The starting design was an antibody Fv set against an ImmA/IrrE family metallo-endopeptidase from Lactobacillus, or possibly one domain of it. Its light chain (LC) lay across a group of helices, while its heavy chain (HC) reached toward the neighbouring loops and strands.

Target: MMDRTFSYLKKLASNLGVTIRYSYKMNNTTPSVYDQYSNQIVLNMNATDMLFQFAHEIAHSLTRESCLLYKTSNIFHSKAEYEANSLAIKILKDFYFKDVEIENRGIDNFMLYYKIPYNFWDLCMTA

Starting design: VH: QVQLQQSGAELVKPGASVKLSCKASGYTFTRHNMNWVRQRPEQGLEWIGWINPGNGNTQYNEKFKGKATLTTDTSSSTAYMQLSRLTSEDSAVYFCARLYNRAYLDYWGQGTLVTVSA VL: DIVMTQSPATLSVTPGDRVSLSCRASQSVVILLHWYQQKSHESPRLLIKYSSKLASGIPSRFSGSGSGSDFTLSINSVEPEDVGVYYCQNTFFLPKTFGAGTKLELK

A model of the two together, with the target as the first chain:
Amino acid sequence: MMDRTFSYLKKLASNLGVTIRYSYKMNNTTPSVYDQYSNQIVLNMNATDMLFQFAHEIAHSLTRESCLLYKTSNIFHSKAEYEANSLAIKILKDFYFKDVEIENRGIDNFMLYYKIPYNFWDLCMTA
Amino acid sequence: QVQLQQSGAELVKPGASVKLSCKASGYTFTRHNMNWVRQRPEQGLEWIGWINPGNGNTQYNEKFKGKATLTTDTSSSTAYMQLSRLTSEDSAVYFCARLYNRAYLDYWGQGTLVTVSA
Amino acid sequence: DIVMTQSPATLSVTPGDRVSLSCRASQSVVILLHWYQQKSHESPRLLIKYSSKLASGIPSRFSGSGSGSDFTLSINSVEPEDVGVYYCQNTFFLPKTFGAGTKLELK
């Protein structure tokens, strides 16, 4: 599942024309980042939630309109992060549960598997 | 105001090539992929491919590899599509369309009719 | 290749009707599903982006819903100017496939 998720996200980034730079030297608390000017994700391979970060940065590449607005305001920055997290969760849920009937989808196990913080529980239920 | 102005209609013989143009204005040409879409008579839309004018990278629908070649001229803000080895099946209207946020086609050209006739 | 299946192929309506157009993807496209309207002899026009967000200048009688593989375009109260063909498009996977379209026509 972990290797399959990574391969899935790499394929998705490729289909979107997004390049990836893999960093093995970043501190495990340093977040991954999407650079809209180079259309590149710098992915922190040391992060414990690396797959969630990967999906999150892919989501930023798809919602760039919000990122442009939010460079000038902390309020708009927070909204852009919420939208990116929402889309990232949708991407991961669709992959994780692709062969699972809706009534059998355990959201707690999904969140544990990807190391998604529990403050996103409501978003994981509704995404 | 964003505008995509496409070249005029083409009447060509089977086996020939044609080069269609799409001139962009009202935005930074190099920041948005240019897409090309085919619509054959009485039929739906077919995505052909896209080009990133900032670096020249392309992606094609496999169906159109070898048929379509996408290029740009950044100095004139113009995207081009060359169609080669034309047959009657290539007779269609061809649209250019701007990709926004790597996600959707927000502005479309007026279309160029290509007619392939013996 | 991902297949985008639209139904019905043709929908005949009376002005004021509430209508729904279906688009089904053969694989999940999450919310990277967009709707376009094409009137006779015109270029396509973006109606709905990201499954449910209205494009600029589009009347509020249009709405979209869905996520994953099942999507719906709704017109609350059809106007005569809504006649045309409606296409859904996947932009999550390559190729960026369109559906075959739903033709909306007046009775």

Residues are numbered sequentially along each chain, without an antibody numbering scheme. All structures and outcomes here were computed, with no assay behind them. Each mutant was made from the baseline, the best design up to that point, and compared with it.

## Mutant 1: HC Y100N and LC I31K

HC Y100, in CDR-H3, rested against target E65, and LC I31, in CDR-L1, against target L87 and K90. With both edits, predicted binding weakened sharply. No reliable pose emerged. A lysine beside target K90 may have been repelled, but the edits were not tested separately.

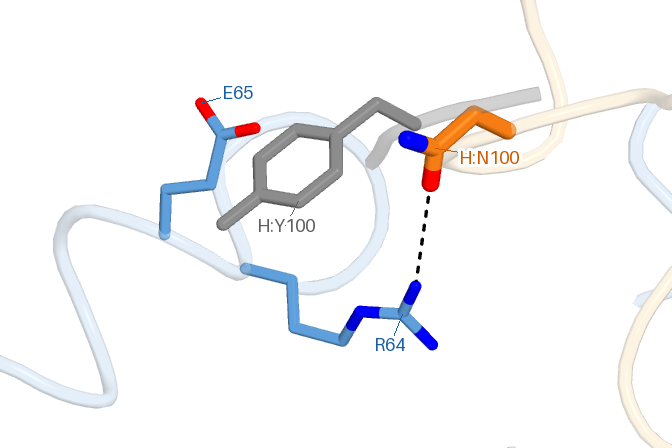
HC Y100N is shown with target R64 and E65, with the old side chain in gray, the new in orange and the target's residues in blue. Dashes in these pictures mark polar contacts in a single prediction; the description keeps to bonds found in a majority of the models.

## Mutant 2: HC G54Y and LC Y50M

HC G54, in CDR-H2, had no stable contact, while LC Y50, in CDR-L2, hydrogen-bonded to the backbone of target L62. Under this pair of edits, the modelled interaction was strongly favoured, and the mutant became the baseline. HC Y54 lay against target Y37 and S38, while LC M50 only grazed target L62 and L87. The added aromatic surface plausibly helped, though neither edit could be credited alone.

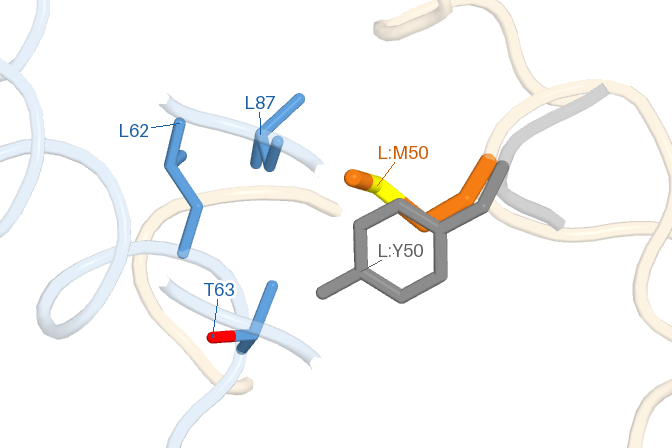
LC Y50M is shown with target L62, T63 and L87.

## Mutant 3: HC N101D and LC M50W

HC N101, in CDR-H3, touched target L62 and T63 and hydrogen-bonded to the R64 backbone; LC M50 brushed target L62 and L87. The mutant's predicted affinity was lower than the baseline's. Yet HC D101 added hydrogen bonds to target E65 and S66, and LC W50 pressed against both leucines. Elsewhere, contacts with target Y37 and S38 disappeared, as did HC Y100's bond to E65, and HC R31 neared the like-charged target R64. These changes may have outweighed the local gains.

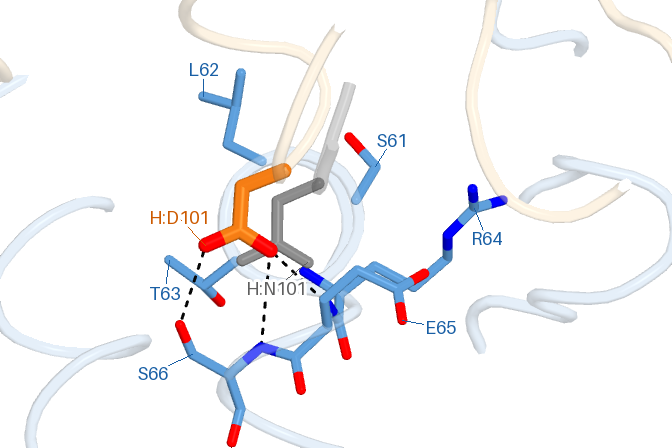
HC N101D is shown with target residues S61 through S66.

## Mutant 4: HC W50R

HC W50, in CDR-H2, rested on target L16. With W50R in place, computed binding fell. The arginine scarcely reached target G17, and LC K96 lost its hydrogen bond to the target N15 backbone. A flexible, charged side chain was probably a poor substitute for a broad ring against leucine.

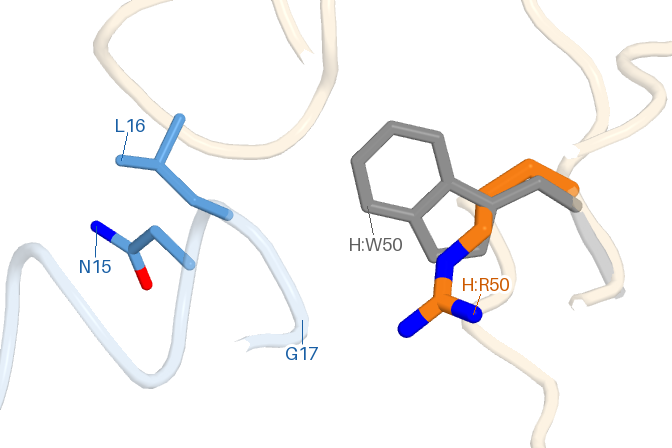
HC W50R is shown with target N15, L16 and G17.

## Mutant 5: HC N101G and LC K96Y

HC N101 held target L62 through R64, and LC K96, in CDR-L3, bonded to the target N15 backbone. With these edits, predicted binding weakened greatly, and the complex could not be placed with confidence. Two hydrogen-bonding side chains had been replaced at once, and either loss could have been responsible.

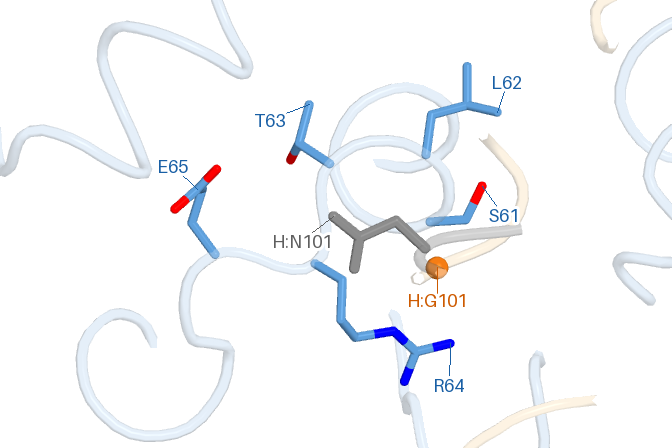
HC N101G is shown with target residues S61 through E65.

## Mutant 6: HC R31G

HC R31, in CDR-H1, leaned on target Y37. Under R31G, the interaction was predicted to be disfavoured. Glycine made no lasting contact. Arginine's long side chain can lie along an aromatic ring, and removing it likely cost that surface and perhaps loosened the loop.

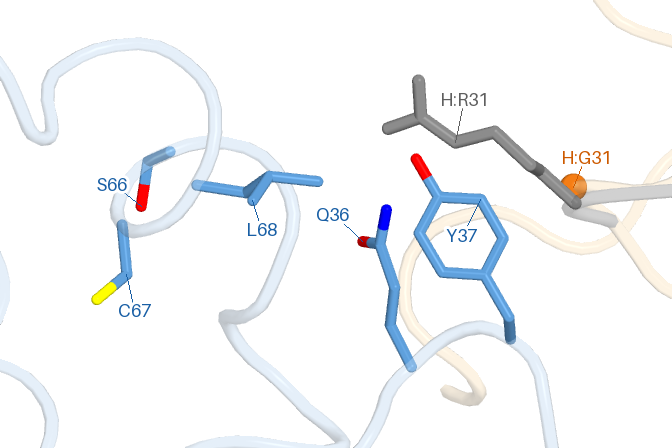
HC R31G is shown with target Q36, Y37, S66, C67 and L68.

## Mutant 7: LC F92Y

LC F92, in CDR-L3, nestled against target Y8 and L12. The mutant's computed affinity seemed about the same as that of the baseline, which was retained. Tyrosine kept both contacts and added a hydrogen bond to target Y8, while HC contacts with target Y37 and S38 lapsed. The shared ring apparently mattered more than the hydroxyl.

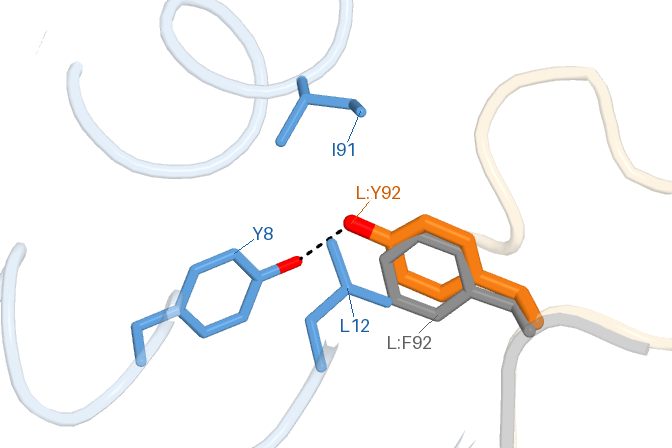
LC F92Y is shown with target Y8, L12 and I91.

## Mutant 8: LC V30R

LC V30, in CDR-L1, sat against target K90 and D94. With V30R in place, predicted binding fell steeply, leaving no dependable pose. Although arginine might have paired with target D94, its bulk and its charge near K90 probably suited this helix poorly.

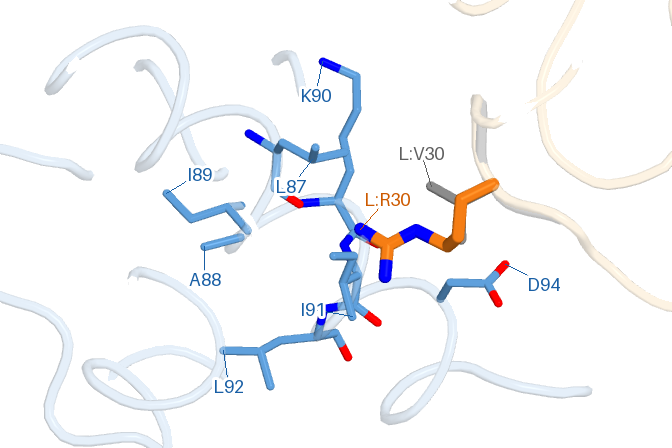
LC V30R is laid onto the earlier design's pose, with target L87 through L92 and D94.

## Mutant 9: HC N52D and HC Y100E

HC N52, in CDR-H2, lightly touched target N39, and HC Y100 now hydrogen-bonded to target E65. With both edits, predicted binding improved, and the mutant became the baseline. HC D52 still only skimmed target N39, HC E100 just reached target R64, and the LC F92 backbone gained a hydrogen bond to target N15. Negative charge near R64 may have helped, but such light contacts explained little. The tyrosine had proved replaceable, which cast some suspicion on LC I31K in the first mutant.

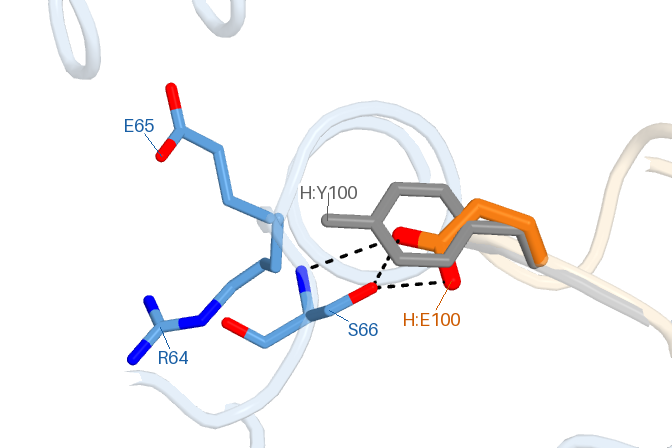
HC Y100E is shown with target R64, E65 and S66.

## Mutant 10: HC Y54F and LC S28K

HC Y54 covered target Y37 and S38, and LC S28, in CDR-L1, hydrogen-bonded to target D94. Under these edits, the modelled interaction was disfavoured. HC F54 kept only target S38, and LC K28 lay near the like-charged target R105. LC V30 lost target D94 and LC I31 lost K90. Despite new polar contacts elsewhere, including a salt bridge from LC K49 to target E65, the pattern suggested a loosened CDR-L1, though the HC edit may have contributed.

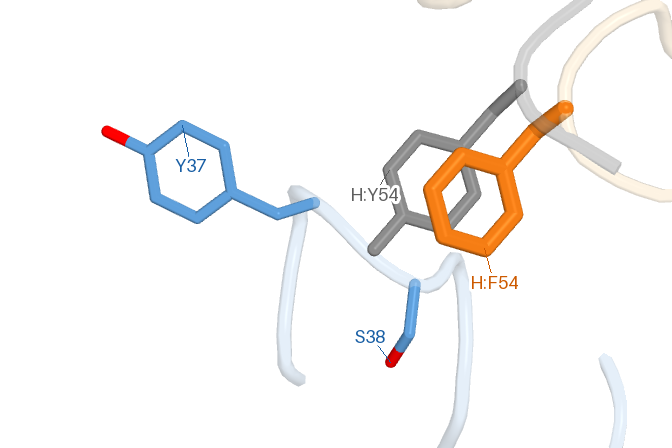
HC Y54F is shown with target Y37 and S38.

## Mutant 11: LC L32K

LC L32, in CDR-L1, met target L62, leucine against leucine. The mutant's predicted affinity was far below the baseline's, and no credible pose was found. Placing a charge against this nonpolar patch would likely mean stripping away its water with little in return.

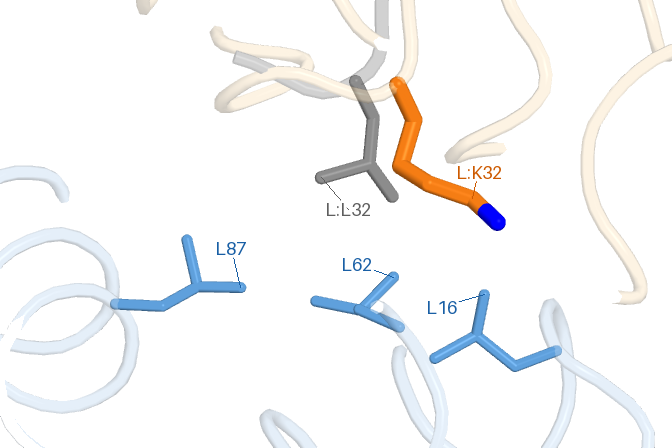
LC L32K is shown with target L16, L62 and L87.

## Mutant 12: HC R102N

HC R102, in CDR-H3, lay against target N39 and S61, hydrogen-bonding to N39 and the L16 backbone. With R102N in place, computed binding rose, making this the new baseline. Asparagine kept the bond to target N39 and added one to the S61 backbone. HC W50 spread onto target N15 and G17, and HC N101 gained a bond to target E65, although HC Y54 left Y37. The shorter, neutral amide may have let its neighbours settle closer while removing positive charge from the vicinity of target R64.

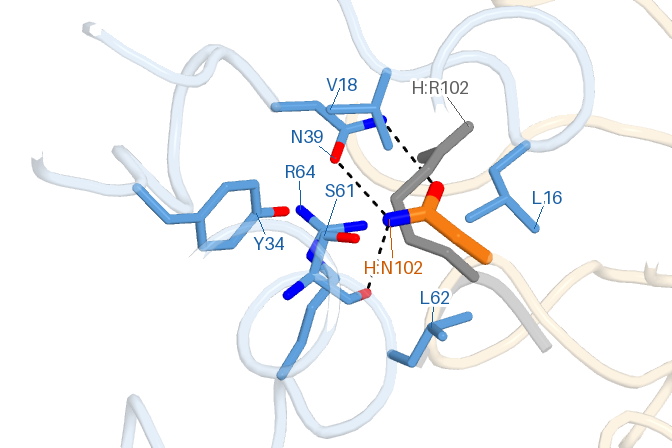
HC R102N is shown with target L16, V18, Y34, N39, S61, L62 and R64.

## Mutant 13: HC N101T and LC S28V

HC N101 now touched target L62 through R64 and bonded to the R64 and E65 backbones and the E65 side chain. LC S28 bonded to target D94. With both edits, predicted binding weakened markedly. HC T101 bonded to the backbones of target S61, L62 and R64 but lost E65, and LC V28 touched D94 without a hydrogen bond. Losing polar partners for two target carboxylates was a plausible cause, with each edit's share unknown.

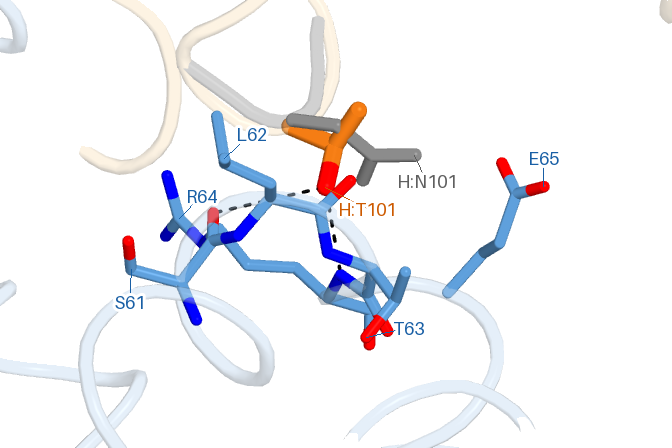
HC N101T is shown with target residues S61 through E65.

## Mutant 14: LC K53N and LC L94I

LC K53, in CDR-L2, grazed target E83, and LC L94, in CDR-L3, rested on target N15. Under these edits, the predicted interaction was essentially unaffected, and the baseline stood. LC N53 had no persistent contact, while LC I94 still met target N15. Presumably the lysine had contributed little, and one branched nonpolar side chain served for another.

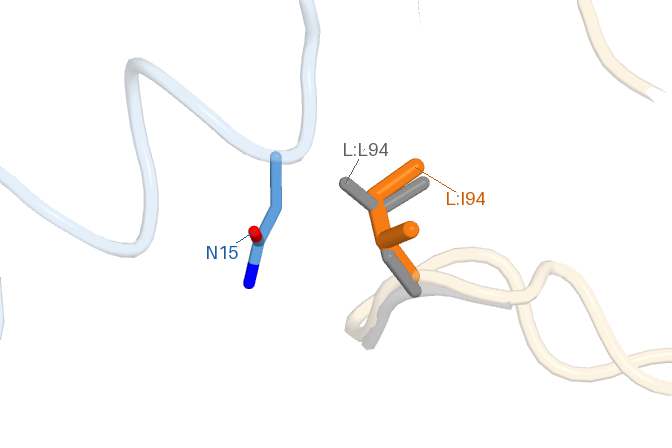
LC L94I is shown with target N15.

## Mutant 15: HC N102T and LC V30Q

HC N102 bonded to target N39 and the S61 backbone, and LC V30 fitted against target K90, I91 and D94. The mutant's modelled affinity was much lower than the baseline's. HC T102 touched target L16 and bonded to S61 but lost N39, which both arginine and asparagine had held. LC Q30 gained a bond to target D94 but lost K90. Either loss could have mattered, although the result echoed LC V30R, another longer, polar replacement.

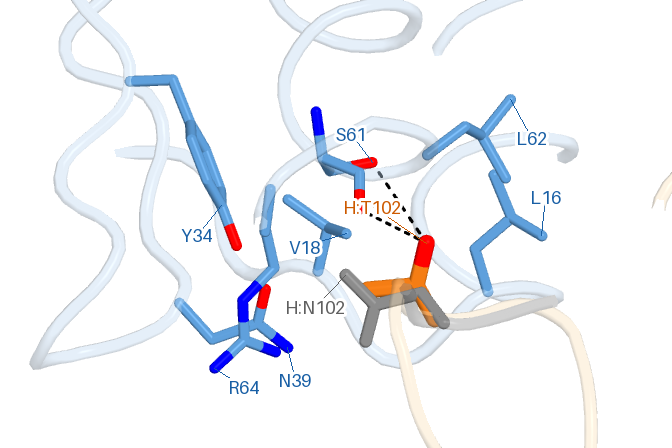
HC N102T is shown with target L16, V18, Y34, N39, S61, L62 and R64.

## The final design

The best design was mutant 12, carrying HC N52D, G54Y, Y100E and R102N with LC Y50M. Its interface was modelled with confidence, and its predicted binding far exceeded that of the start.

Final design: VH: QVQLQQSGAELVKPGASVKLSCKASGYTFTRHNMNWVRQRPEQGLEWIGWIDPYNGNTQYNEKFKGKATLTTDTSSSTAYMQLSRLTSEDSAVYFCARLENNAYLDYWGQGTLVTVSA VL: DIVMTQSPATLSVTPGDRVSLSCRASQSVVILLHWYQQKSHESPRLLIKMSSKLASGIPSRFSGSGSGSDFTLSINSVEPEDVGVYYCQNTFFLPKTFGAGTKLELK

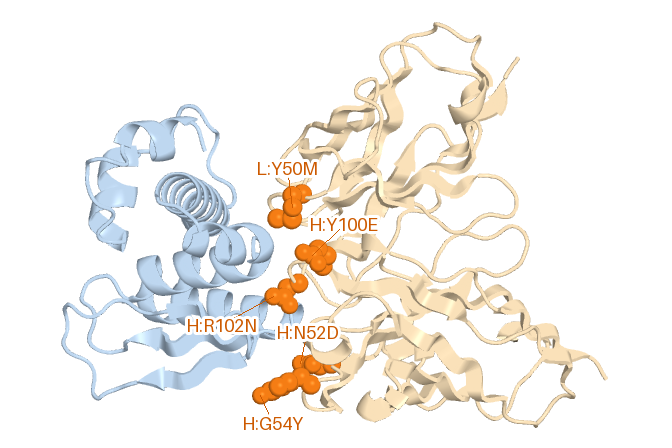
The whole final complex is shown with the target in pale blue, the binder in pale orange and side chains that differ from the start as orange spheres.

## What this target wanted

On the helices, the predictions favoured compact nonpolar side chains: LC V30 against target K90, I91 and D94, LC I31 against L87, and LC L32 against L62. They also favoured an aromatic at HC 50, over target N15 to G17, and HC R31 beside target Y37. Either tested ring served at LC 92, against target Y8 and L12, as did leucine or isoleucine at LC 94.

At the polar centre, the predictions favoured short, neutral amides: HC N101 for target R64 and E65, and HC N102 for target N39 and S61. LC S28 and K96 supplied hydrogen bonds to target D94 and N15, though none of LC S28, LC K96 and HC N101 was edited alone. HC D52, Y54 and E100 and LC M50 arrived in pairs, so their individual value remained uncertain, and E100 ended near the like-charged target E65.

The clearest thing to avoid was positive charge in place of nonpolar contacts, as at LC 30, LC 32 and HC 50. Extra hydrogen bonds did not by themselves improve predicted binding when established contacts were lost along the way.